Biochemist: Which surface of the target does this nanobody cover?

Structural biologist: A mostly helical, largely hydrophobic face of FlhD, a flagellar transcriptional regulator from Burkholderia. Every structure and outcome here is computed, and none is measured in an assay.

Biochemist: The target sequence is MAEQHDISSAIAEFNRSYLMLAKWLLLANRDEATRQLGISEKTASRIASLTLAQIDDLAAGGKLFCAFRDELAPGRA

The starting nanobody is QVQLQESGGGLVQPGGSLRLSCIASGRTSSISSMGWFRQVPGKERTFVSGITLDDGFTYYVNSVKGRFTISRDRAKNTVYLQMNSLKPEDTAVYYCAAIISGANRIYWGQGTQVTVSS

Modelled complex:
Amino acid sequence: MAEQHDISSAIAEFNRSYLMLAKWLLLANRDEATRQLGISEKTASRIASLTLAQIDDLAAGGKLFCAFRDELAPGRA
Amino acid sequence: QVQLQESGGGLVQPGGSLRLSCIASGRTSSISSMGWFRQVPGKERTFVSGITLDDGFTYYVNSVKGRFTISRDRAKNTVYLQMNSLKPEDTAVYYCAAIISGANRIYWGQGTQVTVSS
């Protein structure tokens, strides 16, 4: 049986992986990464400038950071 | 300044294994993360795997999960990429990469060729 702590830890791990990957991609090729990640230029600038400590803090915030880009027809971005 | 030197590339048959190494030198104490990219001729470098040096958090692209393992030896300022179950689509030049704490750029190694052919 999964505990609430296990779910929060899974979300934090997922968020950290997302932010770390996004930072790597943006530093390697900003324009391509922005297209691949489906994020705005403003968001790209924010992620690219995050320190490891800032990423850790954001990842632990309790809610999933990433989202599917074309989430079902009624809510498409 | 940080310098990165890769080793361990080569030619292997499908299903084979290789272990890449990357040694960092220079101002290594400020490196926050290291990782691997790969590049096929005519295409951009693509991310493969990364690891945080402080706590060893690893992350991989899906195409290599379960087959590649990134690890670090902090005492030697070295990261490794153990590549198992290699496929022809893994053929590429593999580049070591580092992010310096406080810097918003990647430092690159020279690359090492990995060729997987039947």
């Amino acid at each position: 049986m999964a505990e609430q702590h296990d779910i929060s830890s899974a979300i934090a791990e997922f968020n950290r992986s997302y932010l770390m990957l996004a930072k790597w991609l943006l530093l390697a090729n900003r324009d391509e990464a922005t297209r691949q990640l489906g994020i705005s230029e403003k968001t790209a600038s924010r992620i690219a400038s995050l320190t490891l400590a800032q990423i850790d803090d954001l990842a632990a915030g309790g809610k999933l950071f990433c989202a599917f880009r074309d989430e079902l027809a009624p809510g498409r971005a | 300044q940080v310098q990165l030197q890769e080793s361990g590339g080569g030619l292997v048959q499908p299903g084979g294994s290789l272990r890449l190494s990357c040694i960092a030198s220079g101002r290594t104490s400020s490196i926050s993360s290291m990782g691997w990219f790969r590049q096929v001729p005519g295409k951009e470098r693509t991310f493969v795997s990364g690891i945080t040096l402080d706590d060893g958090f690893t992350y991989y692209v899906n195409s290599v999960k379960g087959r590649f393992t990134i690890s670090r030896d902090r005492a030697k300022n070295t990261v490794y990429l153990q590549m198992n179950s290699l496929k022809p689509e893994d053929t590429a030049v593999y580049y070591c990469a580092a992010i310096i704490s406080g810097a918003n750029r990647i430092y690159w190694g020279q690359g090492t060729q990995v060729t997987v052919s039947s």

Numbering runs sequentially along each chain, with no antibody scheme. What touches what?

Structural biologist: The target's Trp24 is surrounded by the binder's Ser33, Phe37, Phe47, Tyr59, Ala97, Ile99 and Ile106. Toward the edges, binder Ser32 and Thr52 meet target Leu52, and binder Asp55 forms a salt bridge with target Arg16. Each step is compared with the incumbent, the best design so far.

Biochemist: What comes of Ser32Phe in CDR1 with Asp54Thr in CDR2?

Structural biologist: The modelled interface deteriorates. Phe32 reaches beyond the target's Leu52 to Met20, Lys23 and Ile55, while Thr54 removes a negative charge near target Asp56 and makes no lasting contact. Both sound helpful, so the contacts don't explain the result.

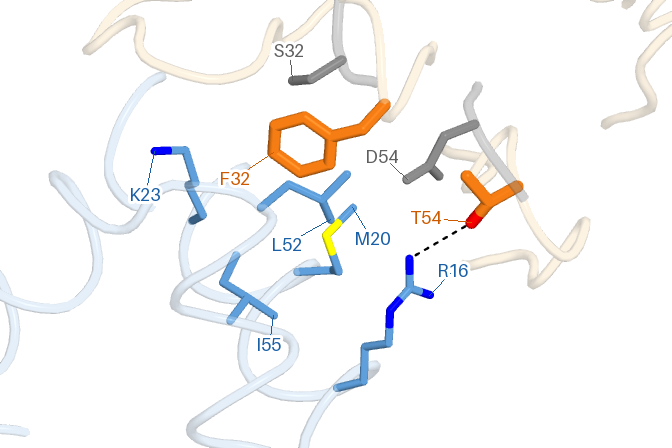
Ser32Phe and Asp54Thr near target Arg16, Met20, Lys23, Leu52 and Ile55, with old side chains gray, new ones orange and target residues blue. Here and below, any dashes link polar atoms that lie close in one sampled model; only those that persist from model to model count as bonds in the text.

Biochemist: And Met34Val, Asp54Ser and Asn104Pro together?

Structural biologist: They are predicted to impair binding. All three positions only graze the target, before and after. In CDR3, Pro104 loses asparagine's faint contacts with target Lys23 and Ser49 and may constrain the loop, but no substitution can be singled out.

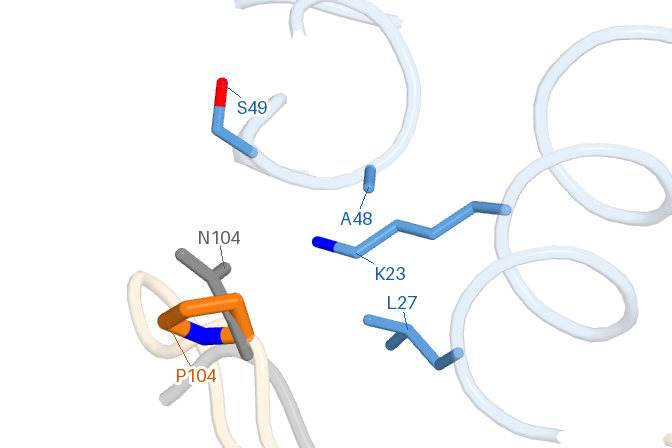
Asn104Pro beside target Lys23, Leu27, Ala48 and Ser49.

Biochemist: What about Ser32Pro with Arg105His?

Structural biologist: The modelled interface deteriorates here too. Pro32 rests on target Leu52 as serine does, and position 105 still just brushes target Leu27. Proline's rigidity or the lost charge might matter, though the contacts show no cause.

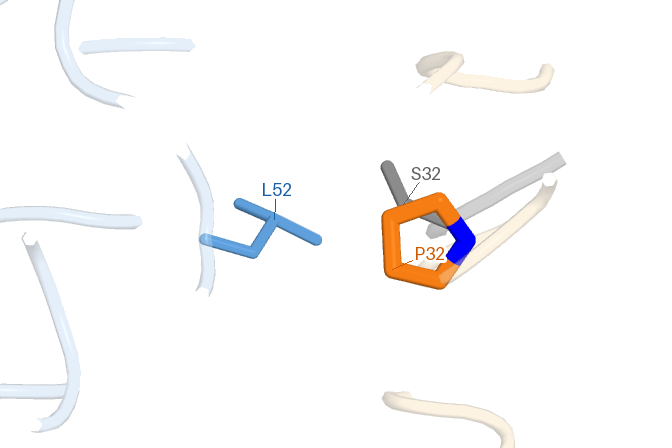
Ser32Pro next to target Leu52.

Biochemist: How does Phe57Asp with Asn104Ile fare?

Structural biologist: Predicted binding is severely impaired, and the nanobody can't be placed reliably. In the incumbent, Phe57 of CDR2 lies against the target's Glu13, Arg16 and Ser17, while Asn104 is peripheral. Aspartate would remove a broad ring and bring negative charge near Glu13, a plausible cause, though Ile104 may contribute.

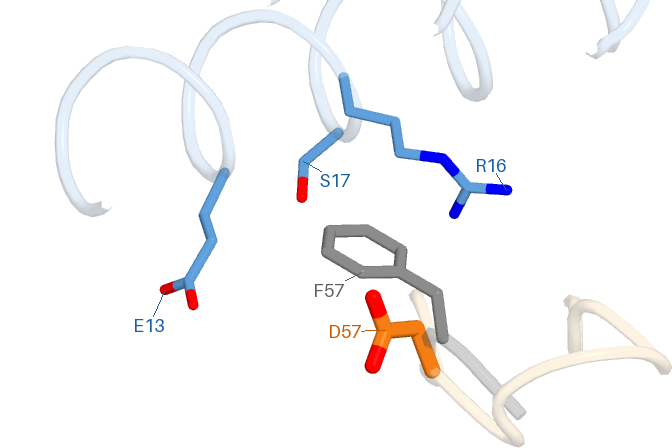
Phe57Asp with target Glu13, Arg16 and Ser17.

Biochemist: What does Ser101Glu do in CDR3?

Structural biologist: The modelled interface improves, and this becomes the incumbent. Ser101 has no stable contact, whereas Glu101 packs against target Thr51 and hydrogen-bonds to the backbone of target Leu52. The longer side chain probably bridges a gap, offering its carboxylate to a backbone NH at the start of a helix.

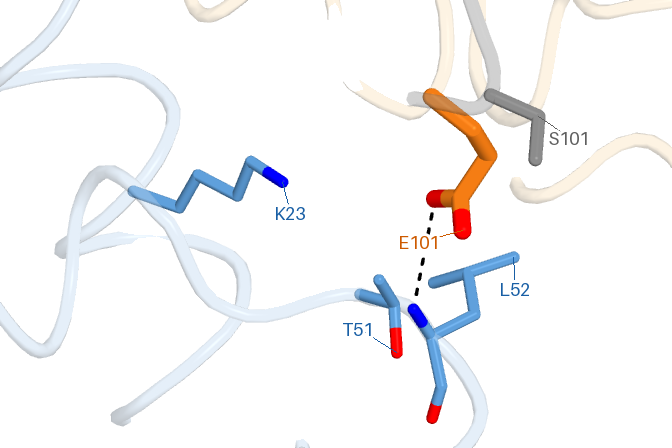
Ser101Glu near target Lys23, Thr51 and Leu52.

Biochemist: On that background, Tyr59His with Ile106Gln?

Structural biologist: That pair is predicted to impair binding, so it is dropped. In CDR2, His59 trades tyrosine's hydrogen bond to target Trp24 for bonds to target Ser17. In CDR3, Gln106 keeps target Leu27 but loses isoleucine's contacts with Trp24 and Ala28. The binder's framework gains contacts, while its Ala97 leaves Trp24. Polar groups may suit this greasy surface poorly, even when they find hydrogen bonds.

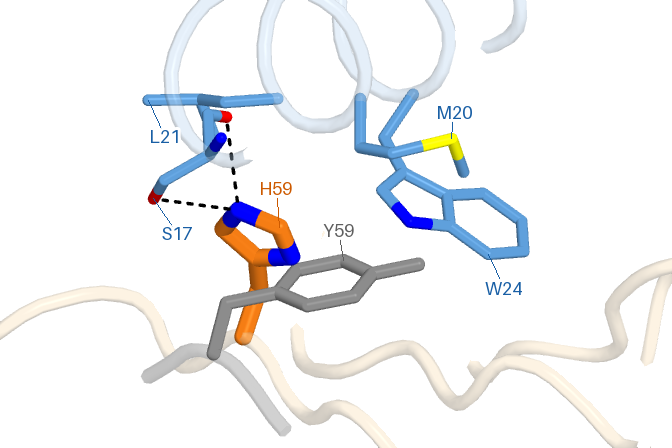
Tyr59His among target Ser17, Met20, Leu21 and Trp24.

Biochemist: Suppose we combine Asp54Pro, Tyr59Arg and Glu101Ser.

Structural biologist: The modelled interface deteriorates sharply, leaving no trustworthy pose. Serine undoes the gain at 101, but the starting design has a pose with Ser101, so the others probably contribute. Arginine would put a charge where Tyr59 meets the target's nonpolar Met20 and Trp24, and proline could distort CDR2.

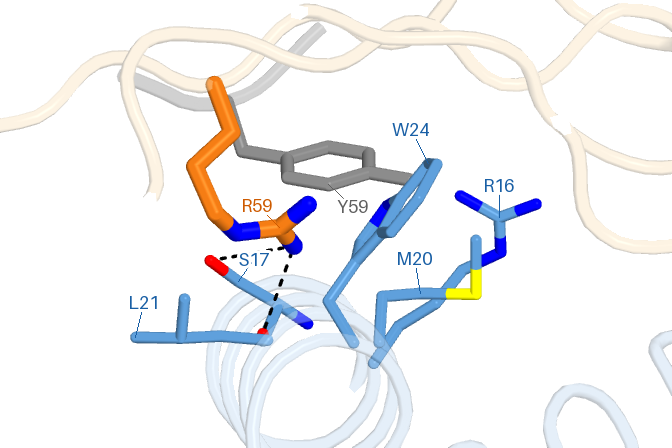
Tyr59Arg with target Arg16, Ser17, Met20, Leu21 and Trp24.

Biochemist: What happens with Ser33Thr, Gly35Arg and Phe57Lys?

Structural biologist: A large impairment of binding is predicted, again without a dependable pose. The binder's Ser33 and Gly35 sit by target Trp24, where a long, charged arginine may not fit. Lysine would also replace the ring at 57 with positive charge beside target Arg16. Any of these could be responsible.

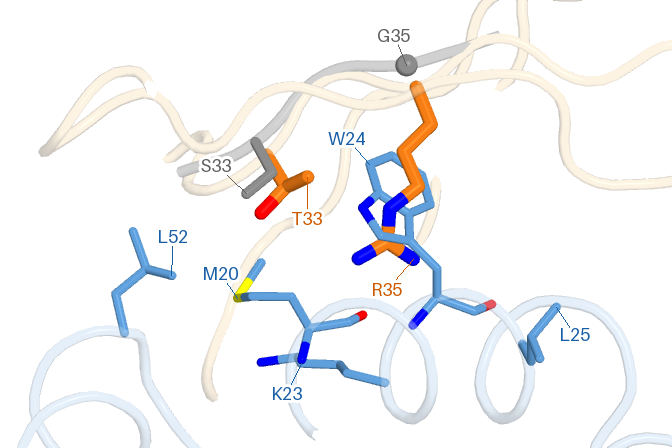
Gly35Arg and Ser33Thr, laid onto the earlier design's pose, with target Met20, Lys23, Trp24, Leu25 and Leu52.

Biochemist: And Thr52Ile, Ile100Leu and Ile106Leu?

Structural biologist: The modelled interface is essentially unchanged, and the incumbent stays. Binder Ile52 meets target Met20 and Leu52 as threonine does, and position 100 remains without a steady partner. Leu106 preserves the packing on target Trp24, Leu27 and Ala28, suggesting that either aliphatic shape can serve there.

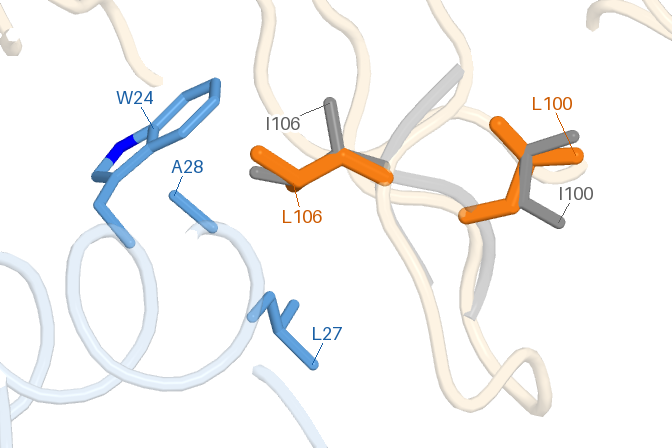
Ile106Leu and Ile100Leu, shown with target Trp24, Leu27 and Ala28.

Biochemist: What do Ser33His, Tyr59Ile and Ala97Trp give?

Structural biologist: They are predicted to improve binding, and all three enter the incumbent. Ile59 gives up tyrosine's hydrogen bond to target Trp24 and its contact with Met20, packing instead against Ser17, Leu21 and Trp24. His33 now hydrogen-bonds to that tryptophan and reaches target Met20. Trp97 touches it as alanine does, but binder Phe37 and Ile106 lose their hold on it. This step alone can't assign the credit.

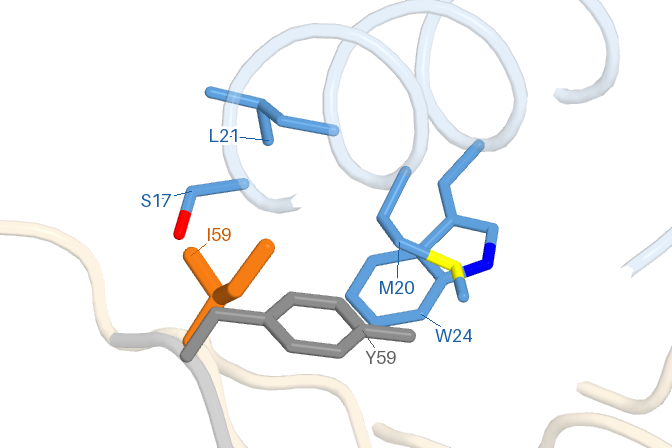
Tyr59Ile among target Ser17, Met20, Leu21 and Trp24.

Biochemist: From there, what is the effect of Glu101Gly?

Structural biologist: The modelled interface deteriorates badly. Glycine only skims target Leu52, losing both the backbone hydrogen bond and the packing on target Thr51. As a lone substitution, it supports the value of glutamate's side chain, although a floppier loop could add to the cost.

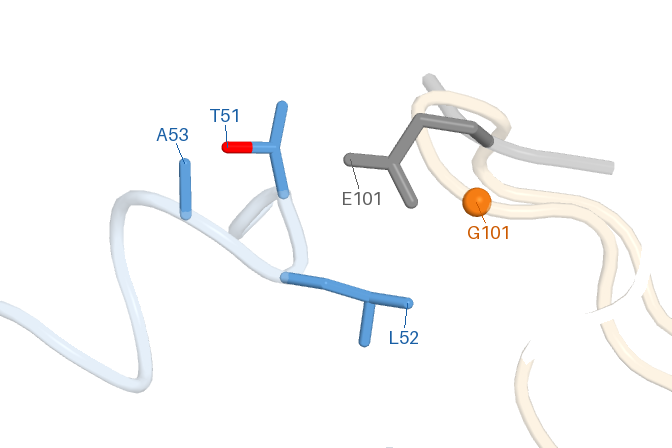
Glu101Gly beside target Thr51, Leu52 and Ala53.

Biochemist: How about Glu101Leu, Asn104Asp and Ile106Pro?

Structural biologist: These are predicted to impair binding greatly, and no credible pose emerges. Leucine's side chain can't make glutamate's hydrogen bond, Asp104 would bring a charge toward target Ser49, and proline could disturb the packing of 106 on target Leu27 and Ala28. Their shares can't be separated.

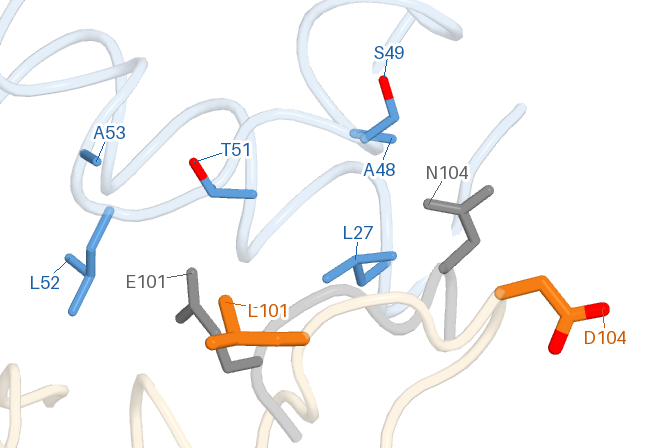
Glu101Leu and Asn104Asp with target Leu27, Ala48, Ser49, Thr51, Leu52 and Ala53.

Biochemist: What follows from Ile59Glu with Ile99Gln?

Structural biologist: A steep deterioration of the modelled interface, with the nanobody's position left uncertain. In the incumbent, Ile59 covers target Leu21 and Trp24, and Ile99 covers target Leu27. Burying charged or polar replacements there would probably shed water without enough bonding in return.

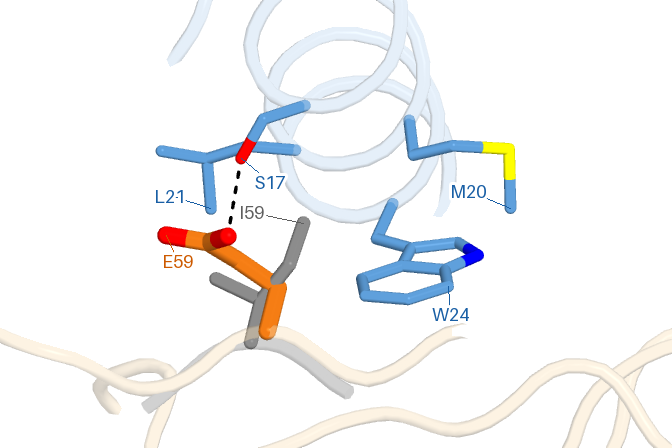
Ile59Glu with target Ser17, Met20, Leu21 and Trp24.

Biochemist: And the reversions His33Ser and Trp97Ala?

Structural biologist: The modelled interface improves, giving a new incumbent. Histidine's hydrogen bond goes, but both small residues still touch target Trp24, and binder Phe37 returns to it. Binder Thr52 regains target Leu52, while Ile59 shifts from Trp24 to Met20. The bulky pair may have been crowding the tryptophan. This also isolates Tyr59Ile: it is now the only difference from the Ser101Glu design, and it comes out ahead.

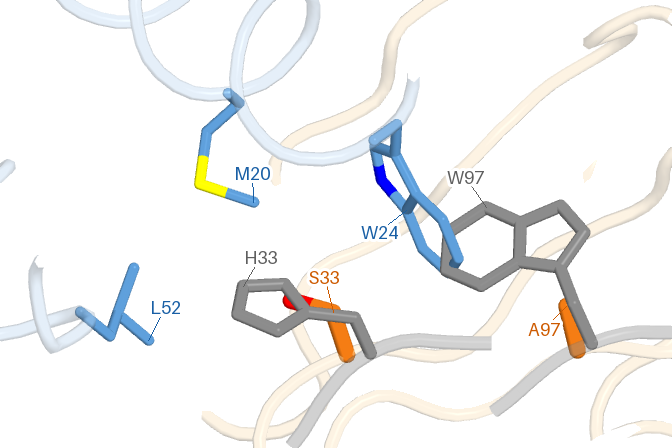
His33Ser and Trp97Ala near target Met20, Trp24 and Leu52.

Biochemist: What does Ile99Leu do by itself?

Structural biologist: Predicted binding holds about level, so isoleucine stays. Leu99 keeps the target's Lys23 and Trp24 but loses Leu27. Elsewhere, binder Ser33 slips off Trp24 and binder Glu44 gains a hydrogen bond to target Asn29. These small exchanges seem to balance.

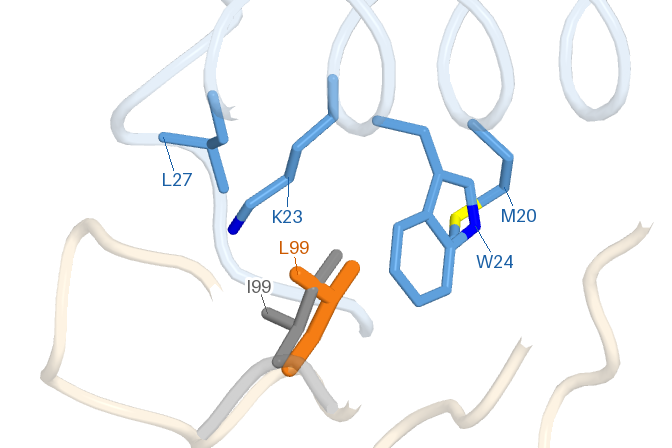
Ile99Leu with target Met20, Lys23, Trp24 and Leu27.

Biochemist: And Ile99Leu combined with Ile59Tyr and Ile100Asp?

Structural biologist: The combination is predicted to impair binding. Tyr59 recovers its hydrogen bond to target Trp24 but lacks isoleucine's contact with target Leu21. Leu99 keeps the same partners as isoleucine, Asp100 finds none, and new hydrogen bonds from binder Asn104 to target Lys23 and Ala48 don't compensate. That fits the preference for isoleucine at 59, though Asp100 may share the blame.

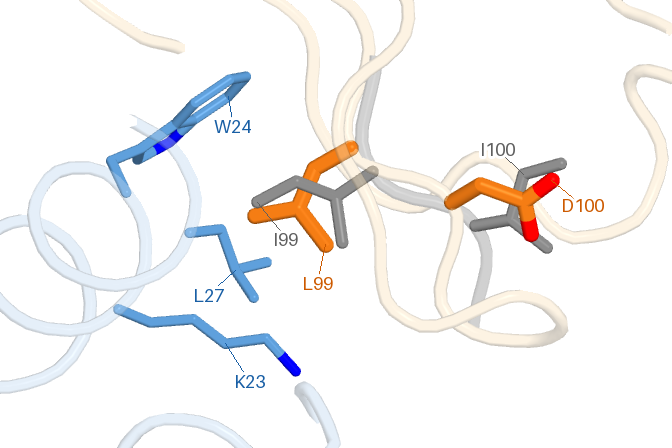
Ile99Leu and Ile100Asp, shown with target Lys23, Trp24 and Leu27.

Biochemist: What about the charge reversal Asp54Lys?

Structural biologist: The modelled interface neither improves nor deteriorates appreciably, and aspartate is retained. Asp54 only brushes target Arg16 and Leu52, and lysine has no persistent contact. Charge at this edge apparently matters little.

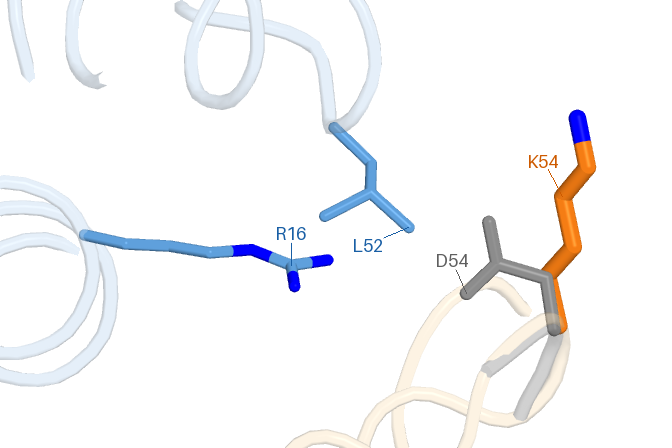
Asp54Lys near target Arg16 and Leu52.

Biochemist: How does Ser32Leu turn out?

Structural biologist: It is predicted to impair binding and isn't kept. Leu32 touches target Leu52 as serine does, but binder Thr52 loses its contact with that residue. Extra bulk may displace a neighbor. That would fit the phenylalanine and proline variants too, although both carry another substitution.

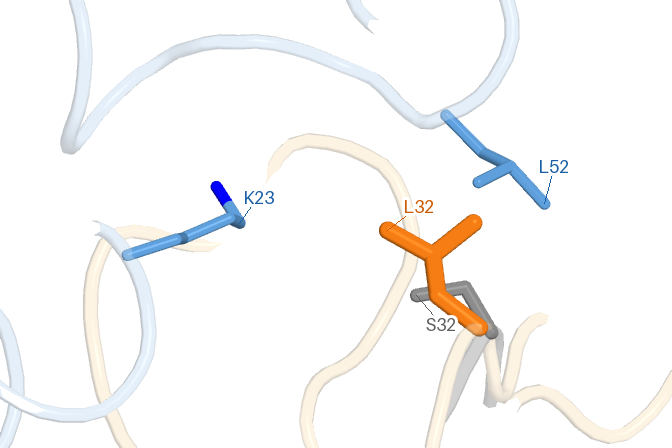
Ser32Leu beside target Lys23 and Leu52.

Biochemist: Which design is best overall?

Structural biologist: The one carrying just Tyr59Ile and Ser101Glu. Its modelled interface is confident and greatly improved over the start. Its sequence is QVQLQESGGGLVQPGGSLRLSCIASGRTSSISSMGWFRQVPGKERTFVSGITLDDGFTIYVNSVKGRFTISRDRAKNTVYLQMNSLKPEDTAVYYCAAIIEGANRIYWGQGTQVTVSS

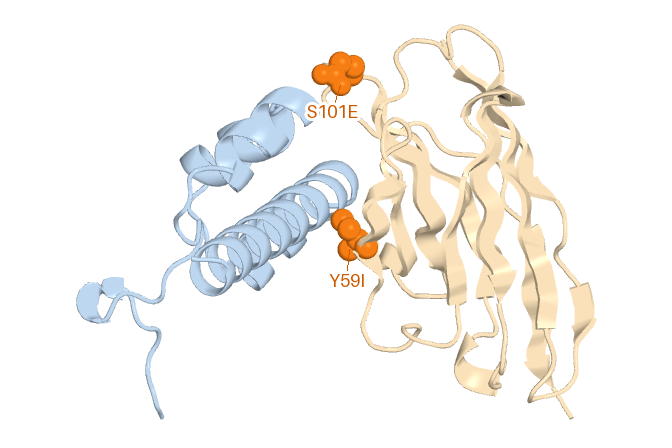
The whole final complex, with the target pale blue, the binder pale orange and side chains that differ from the start as orange spheres.

Biochemist: So what does this target want from a binder?

Structural biologist: The predictions favor a nonpolar cradle for the target's Trp24 and its neighbors Leu21, Leu27 and Ala28. The binder supplies it with Phe37, Phe47 and isoleucine or leucine at 99 and 106, while small residues at 33 and 97 appear to leave room. Isoleucine is favored over tyrosine at 59, against target Met20 and Leu21.

At the rim, they favor glutamate at 101. It packs on target Thr51 in the final model, where the earlier backbone hydrogen bond is not evident. Binder Ser32 and Thr52 share target Leu52, while Phe57 and the Asp55 salt bridge hold target Arg16, though Asp55 is never varied.

They disfavor added bulk at 32 and glycine at 101. From combined substitutions, and so less certainly, they also disfavor charge at 35, 57 or 59, polar side chains at 99 or 106, and prolines in these loops. An extra contact or hydrogen bond is no guarantee of better predicted binding.